Scientist: The target is a STAS domain-containing protein from Actinokineospora: MAIRPPRRDLIEVGLHRDNAQWTISVLGDVDATSAGVLVEPLTAATGGPAERVVLDLSEVTFFGSHGLCAVVDAHQRAVSRGITLVVVCSRGVSRLLEVTGVAETLRQDAVLTDRAPTC

The starting nanobody, numbered sequentially along its chain, is: QVQLQESGGGLVQAGGSLTLSCAVSGLTSSIEAMGWFRQAPGKEREFVAAILISDGSAYYTDSVKGRFTISRDNAKNTVFLQMNSLKPEDTAVYYCAAAKSRLFGRDGDGGGYDYWGQGTQVTVSS

Co-folded model of the target and the binder:
């Protein structure tokens, strides 16, 4: 299912669902003004019947603190519900997650005890 | 434990094709993705392609889109990289990698990939 992207300029979000897996695909910039478009899809995916959620950020060109918060929040929900969250990163997203230390937490399936400073 | 062994490298003329194979032994259900990386002399290792095990979704660095195809066989013991329209710039040692991590990406140093092969040389002559 394809949704016409909002013209909040340079971000596109797609959702693909099957019985066991939901995939959320993001293109463009994830900043303070655009990160909100991720909240509903991520909440629905991590609160729904799927056992696995793939967050595809491989085509994301900019990824700021608001995107980081969205990923951290989705991870915490997935852990609480026993859902596997897989995050596919672009080079920029990967660097941000590594520099902030969030990458290690996501790899370990641990619930963060402190949020990243920007959350 | 997972072991990865690449094969299929060699010398080819520009415009030619090669298929790289990565034999996977000891593969566990914890592997989330398989990928290919390459390193040219004097350069940093760079991401080439990855395939997500759960649904077969493929990801490519921009310079190879439309020319390279990553795939996995039905037995899921072998990952392939079909390389078409090869250019001298594709000359490198190609490494197969596997990620058990739930976070992986188009990372030049291969962060998130836990297992690595020893590499196979691809040389594209002009």

Colleague: All structures and binding effects here are model predictions, so experiments might show something different.

Scientist: The first mutant has methionine in place of the binder's Arg102, in CDR3. Is that stronger, weaker or unchanged?

Colleague: Essentially unchanged in predicted binding, so the baseline stays. Arg102 lies against the target's Thr84 and Val86, pairs backbones with Val87 and forms a salt bridge with Asp109. Met102 instead touches the target's Arg95 in a different pose, so the tie doesn't show that the charge is dispensable.

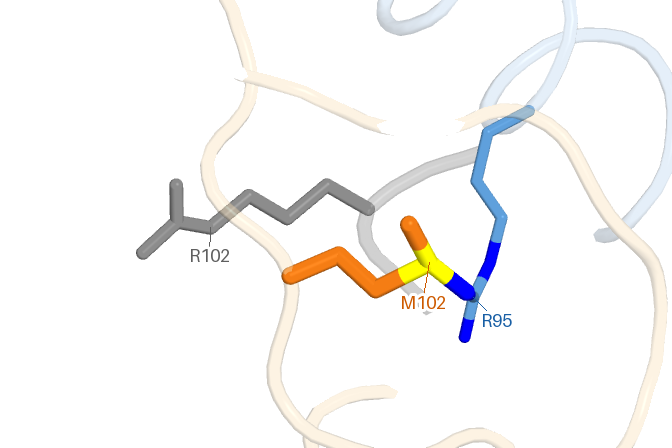
Methionine in place of Arg102 near target Arg95, with the old binder laid onto the new pose; old side chains are gray, new ones orange and target residues blue. Throughout, dashed lines are the polar contacts of just the one model drawn; the description keeps to bonds found in a majority of the models.

Scientist: Would you keep or drop tryptophan in place of Glu32, in CDR1?

Colleague: Drop it; predicted binding suffers. Glu32 forms a salt bridge with the target's Arg52, which a bulky, neutral ring cannot reproduce. The mutant has no reliable pose.

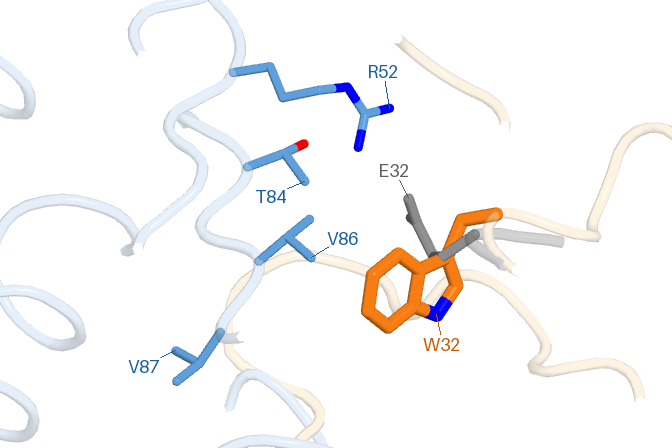
Tryptophan in place of Glu32, overlaid on the baseline pose, with target Arg52, Thr84, Val86 and Val87.

Scientist: With glutamine in place of Glu32 and methionine in place of CDR3's Phe104, how well does it bind?

Colleague: Less well than the baseline, by prediction, and its placement is uncertain. Glutamine keeps glutamate's shape but lacks the charge for the target's Arg52. Phe104 rests on the target's Val86 and Val88 while its backbone hydrogen-bonds to Val87 and Cys89, and flexible methionine may cover that strand less well. Either edit could be responsible.

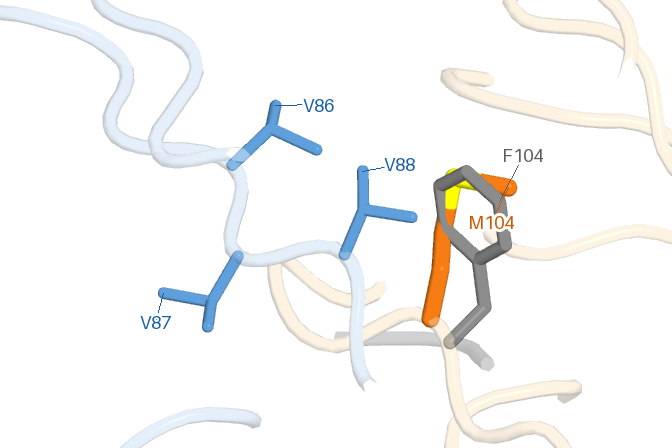
Methionine in place of Phe104, with target Val86, Val87 and Val88.

Scientist: Is the mutant with aspartate in place of Tyr59, in CDR2, tighter or looser?

Colleague: Much looser in the predictions, with no dependable pose. Tyr59 sits against the target's Asp56, Ser58 and Val88. Aspartate removes that broad ring and would bring a negative charge near Asp56, both plausible costs.

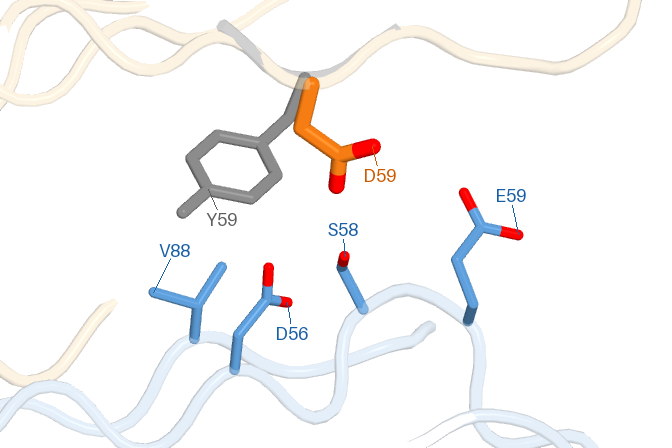
Aspartate in place of Tyr59, overlaid on the baseline pose, with target Asp56, Ser58, Glu59 and Val88.

Scientist: Where does proline in place of Tyr59, with isoleucine in place of CDR3's Leu103, fall: stronger, weaker or unchanged?

Colleague: It is predicted to be far weaker, and it can't be placed with confidence. Proline also gives up the aromatic ring and may distort the backbone. Leu103 nestles among the target's Val87, Cys89, Leu97, Ala103, Leu106 and Arg107, where isoleucine's different branching might matter, but the two effects can't be separated.

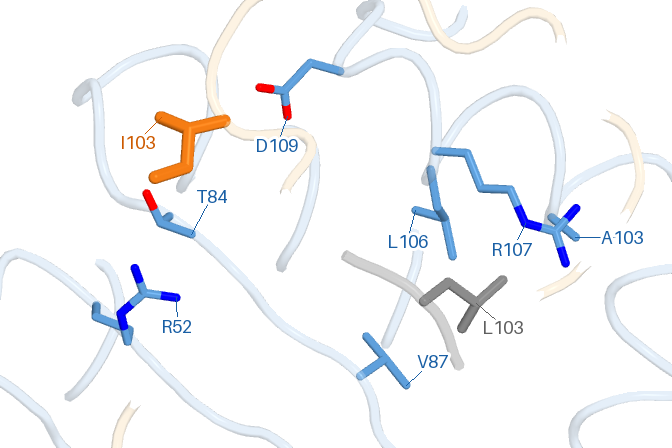
Isoleucine in place of Leu103, overlaid on the baseline pose, with target Arg52, Thr84, Val87, Ala103, Leu106, Arg107 and Asp109.

Scientist: Keep or drop phenylalanine in place of Leu52, in CDR2?

Colleague: Drop it, as modelled binding falls. Leu52 makes a hydrophobic contact with the target's Val54. Phenylalanine is also hydrophobic but may be too large here, though without a trustworthy pose that remains an inference.

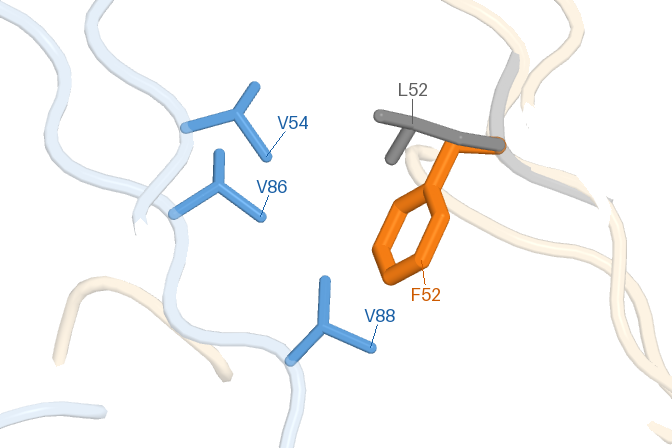
Phenylalanine in place of Leu52, overlaid on the baseline pose, with target Val54, Val86 and Val88.

Scientist: How does it fare with leucine in place of CDR2's Asp55 and glutamine in place of CDR3's Asp107?

Colleague: It is expected to bind far less well, and no clear pose emerges. Asp55 touches and hydrogen-bonds to the target's Gln21, while Asp107 hydrogen-bonds to the target's Ser94. Leucine's side chain can't make such a bond, and glutamine changes both reach and charge. Neither can be blamed alone.

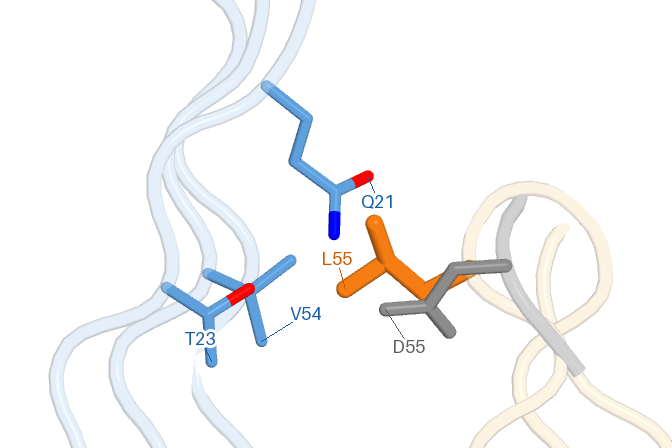
Leucine in place of Asp55, overlaid on the baseline pose, with target Gln21, Thr23 and Val54.

Scientist: Tighter or looser with lysine in place of Arg106, in CDR3?

Colleague: Much tighter, as computed, and this becomes the baseline. Arg106 forms a salt bridge with the target's Glu59, pairs backbones with Cys89 and hydrogen-bonds to the backbone of Ser58. Lys106 keeps the first two and rests against Ser58. Its slimmer tip may fit this acidic loop more easily, but such similar contacts don't explain so large a gain.

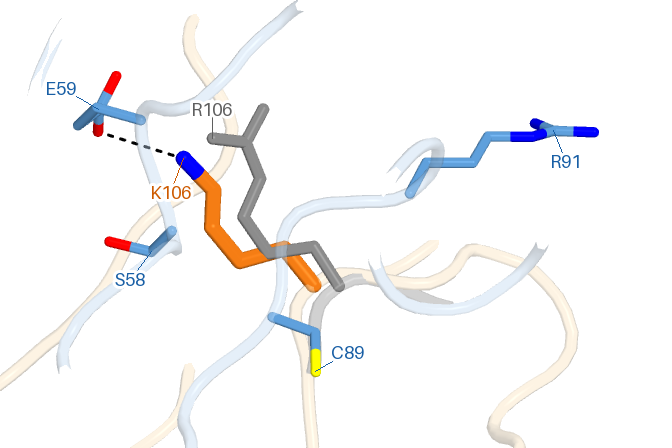
Lysine in place of Arg106, with target Ser58, Glu59, Cys89 and Arg91.

Scientist: Now asparagine in place of Tyr59, with serine in place of Asp107. Stronger, weaker or unchanged?

Colleague: Far weaker by prediction, with no settled pose. Asparagine is neutral but still lacks the ring that covers the target's Asp56, Ser58 and Val88. Serine shortens the side chain that touches and hydrogen-bonds to the target's Ser94. Either loss could account for it.

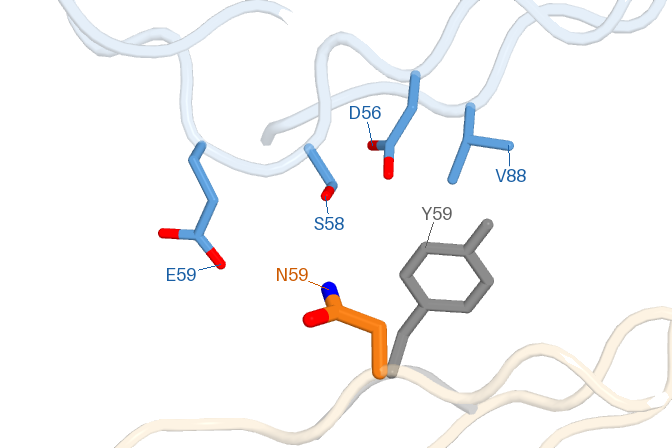
Asparagine in place of Tyr59, overlaid on the baseline pose, with target Asp56, Ser58, Glu59 and Val88.

Scientist: Would you keep or drop lysine in place of Arg102 together with valine in place of Leu103?

Colleague: Keep them; predicted binding improves, and both join Lys106 in the baseline. Lys102 preserves arginine's contacts, including the salt bridge to the target's Asp109. The smaller Val103 loses the target's Cys89, Leu97 and Ala103, but still meets Val87, Leu106 and Arg107, and gains a backbone hydrogen bond to Arg107.

Elsewhere, the binder's Lys106 picks up the target's Ser90, and its Asp107 leaves Ser94. The loop may be seated better, but the credit belongs to the pair.

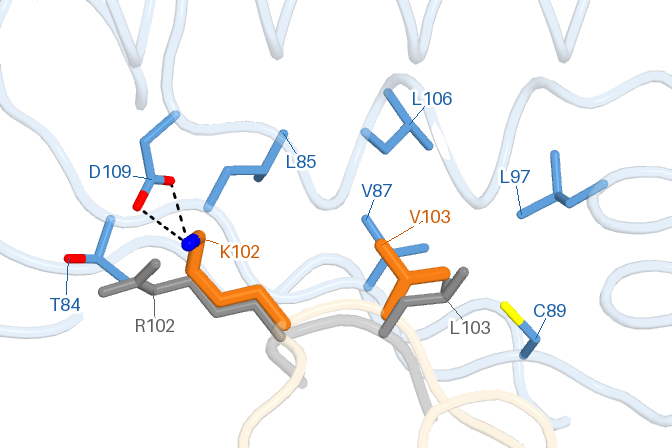
Lysine in place of Arg102 and valine in place of Leu103, with target Thr84, Leu85, Val87, Cys89, Leu97, Leu106 and Asp109.

Scientist: After asparagine in place of Asp55 and tyrosine in place of Phe104, how well does it bind?

Colleague: Far less well, the predictions say, and its position is unresolved. Asparagine could in principle keep the hydrogen bond to the target's Gln21, though it loses the charge. Tyrosine adds a hydroxyl to the ring lying on the target's Val86 and Val88, which may be costly to bury. Which edit matters is unclear.

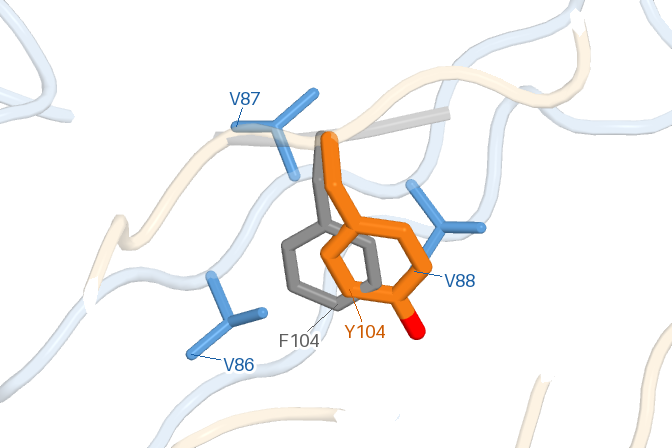
Tyrosine in place of Phe104, with target Val86, Val87 and Val88.

Scientist: Is serine in place of Asp107, on its own, tighter or looser?

Colleague: Much looser, as modelled. In this baseline, Asp107 lies against the target's Arg95 and forms a salt bridge with it. Ser107 holds no lasting contact. The binder's Val103 also loses the target's Val87, and Phe104 loses its side-chain contact with Val86, which suggests the acid helps anchor the whole loop.

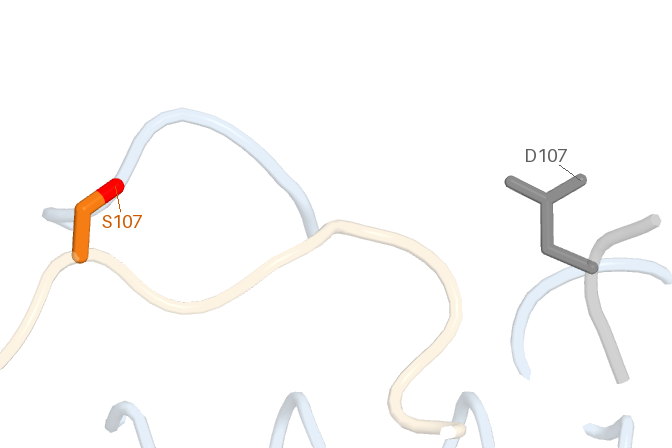
Serine in place of Asp107, with the old binder laid onto the new pose and no target residue close enough to draw.

Scientist: How would you sort glutamate in place of Gly105, in CDR3: stronger, weaker or unchanged?

Colleague: As a far weaker predicted binder, without a credible pose. Gly105 only grazes the target's Cys89, but it sits between two residues whose backbones bond to that cysteine. A side chain may crowd the spot or restrict a bend that glycine allows.

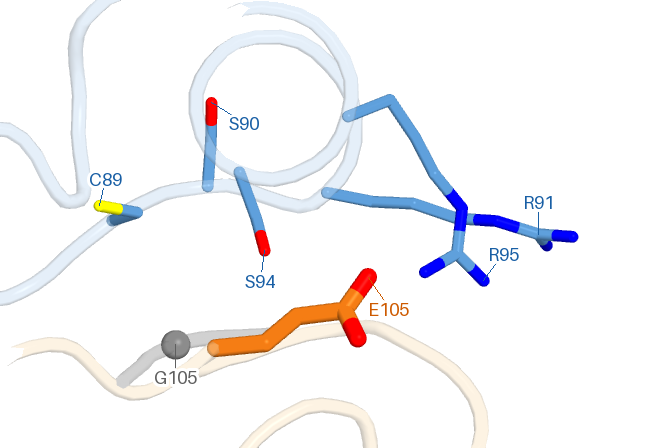
Glutamate in place of Gly105, with target Cys89, Ser90, Arg91, Ser94 and Arg95.

Scientist: Keep or drop asparagine in place of Ser101, also in CDR3?

Colleague: Drop it; expected binding suffers badly, and the pose becomes uncertain. Ser101 touches and hydrogen-bonds to the target's Arg107. The larger amide may be unable to reproduce the small hydroxyl's geometry.

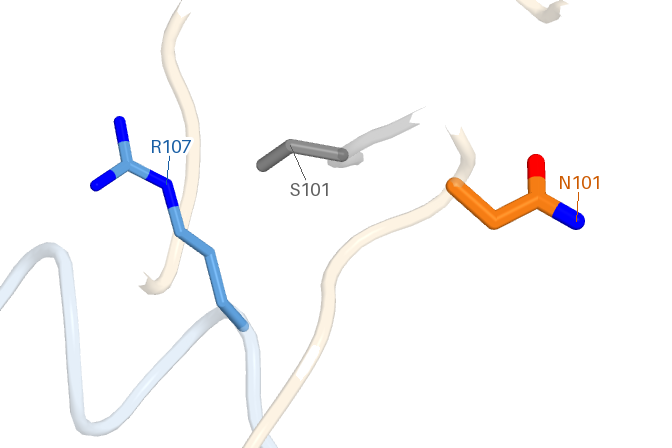
Asparagine in place of Ser101, overlaid on the baseline pose, with target Arg107.

Scientist: And how well does it bind with asparagine in place of Ser101 plus isoleucine in place of Val103?

Colleague: Again far less well than the baseline, by prediction. Asn101 touches the target's Arg107 but lacks serine's hydrogen bond. Ile103 keeps the target's Val87 and Leu106, while losing both the packing and the backbone bond with Arg107. Asparagine alone already causes a large drop, so all we learn about isoleucine is that it doesn't rescue it.

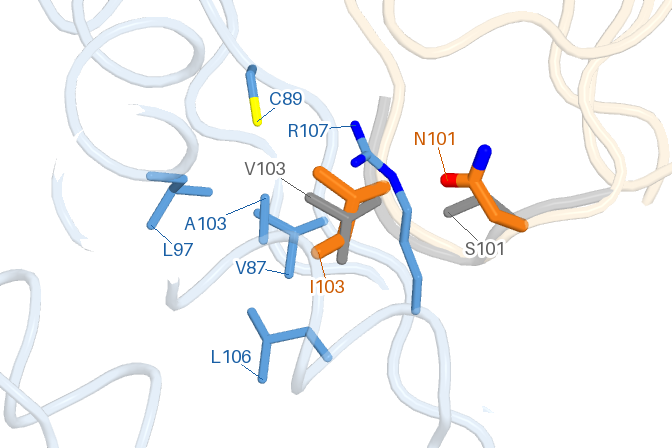
Asparagine in place of Ser101 and isoleucine in place of Val103, with target Val87, Cys89, Leu97, Ala103, Leu106 and Arg107.

Scientist: Which design comes out best overall?

Colleague: The one carrying Lys102, Val103 and Lys106. It has a confidently modelled interface and is predicted to bind far better than the start: QVQLQESGGGLVQAGGSLTLSCAVSGLTSSIEAMGWFRQAPGKEREFVAAILISDGSAYYTDSVKGRFTISRDNAKNTVFLQMNSLKPEDTAVYYCAAAKSKVFGKDGDGGGYDYWGQGTQVTVSS

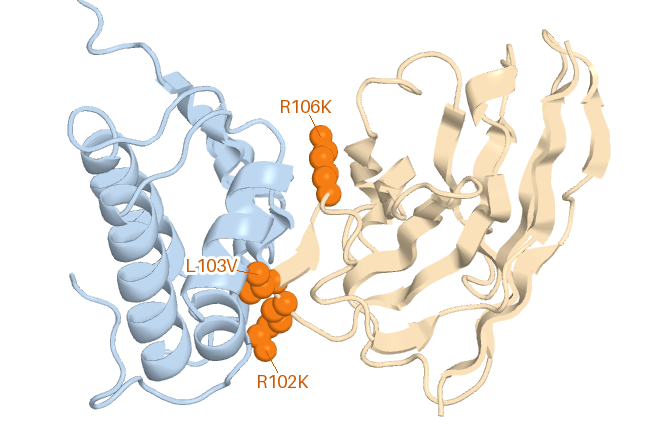
The whole final complex, with the target pale blue, the binder pale orange and side chains that differ from the start as orange spheres.

Scientist: So what does this target want from a binder?

Colleague: The predictions favor a CDR3 that pairs its backbone with the target's strand at Val87 and Cys89. Along it, they favor small Ser101 and hydrophobic Val103 by the target's Arg107, Phe104 over the target's valines, and glycine at 105.

Complementary charges surround that core: the binder's Lys102 meets Asp109, Lys106 and framework Lys65 meet Glu59, Asp107 meets Arg95, and Glu32 meets Arg52. In CDR2, Tyr59 supplies a broad ring, Leu52 a modest hydrophobe, and Ser54 and Asp55 hydrogen bonds to the target's Gln21.

The predictions argue against added bulk at binder positions 52, 101 and 105, removing the acids at 32 and 107, and losing the ring at 59. The case for Asp55, Phe104, Lys102 and Val103 is less direct, because it rests on paired edits.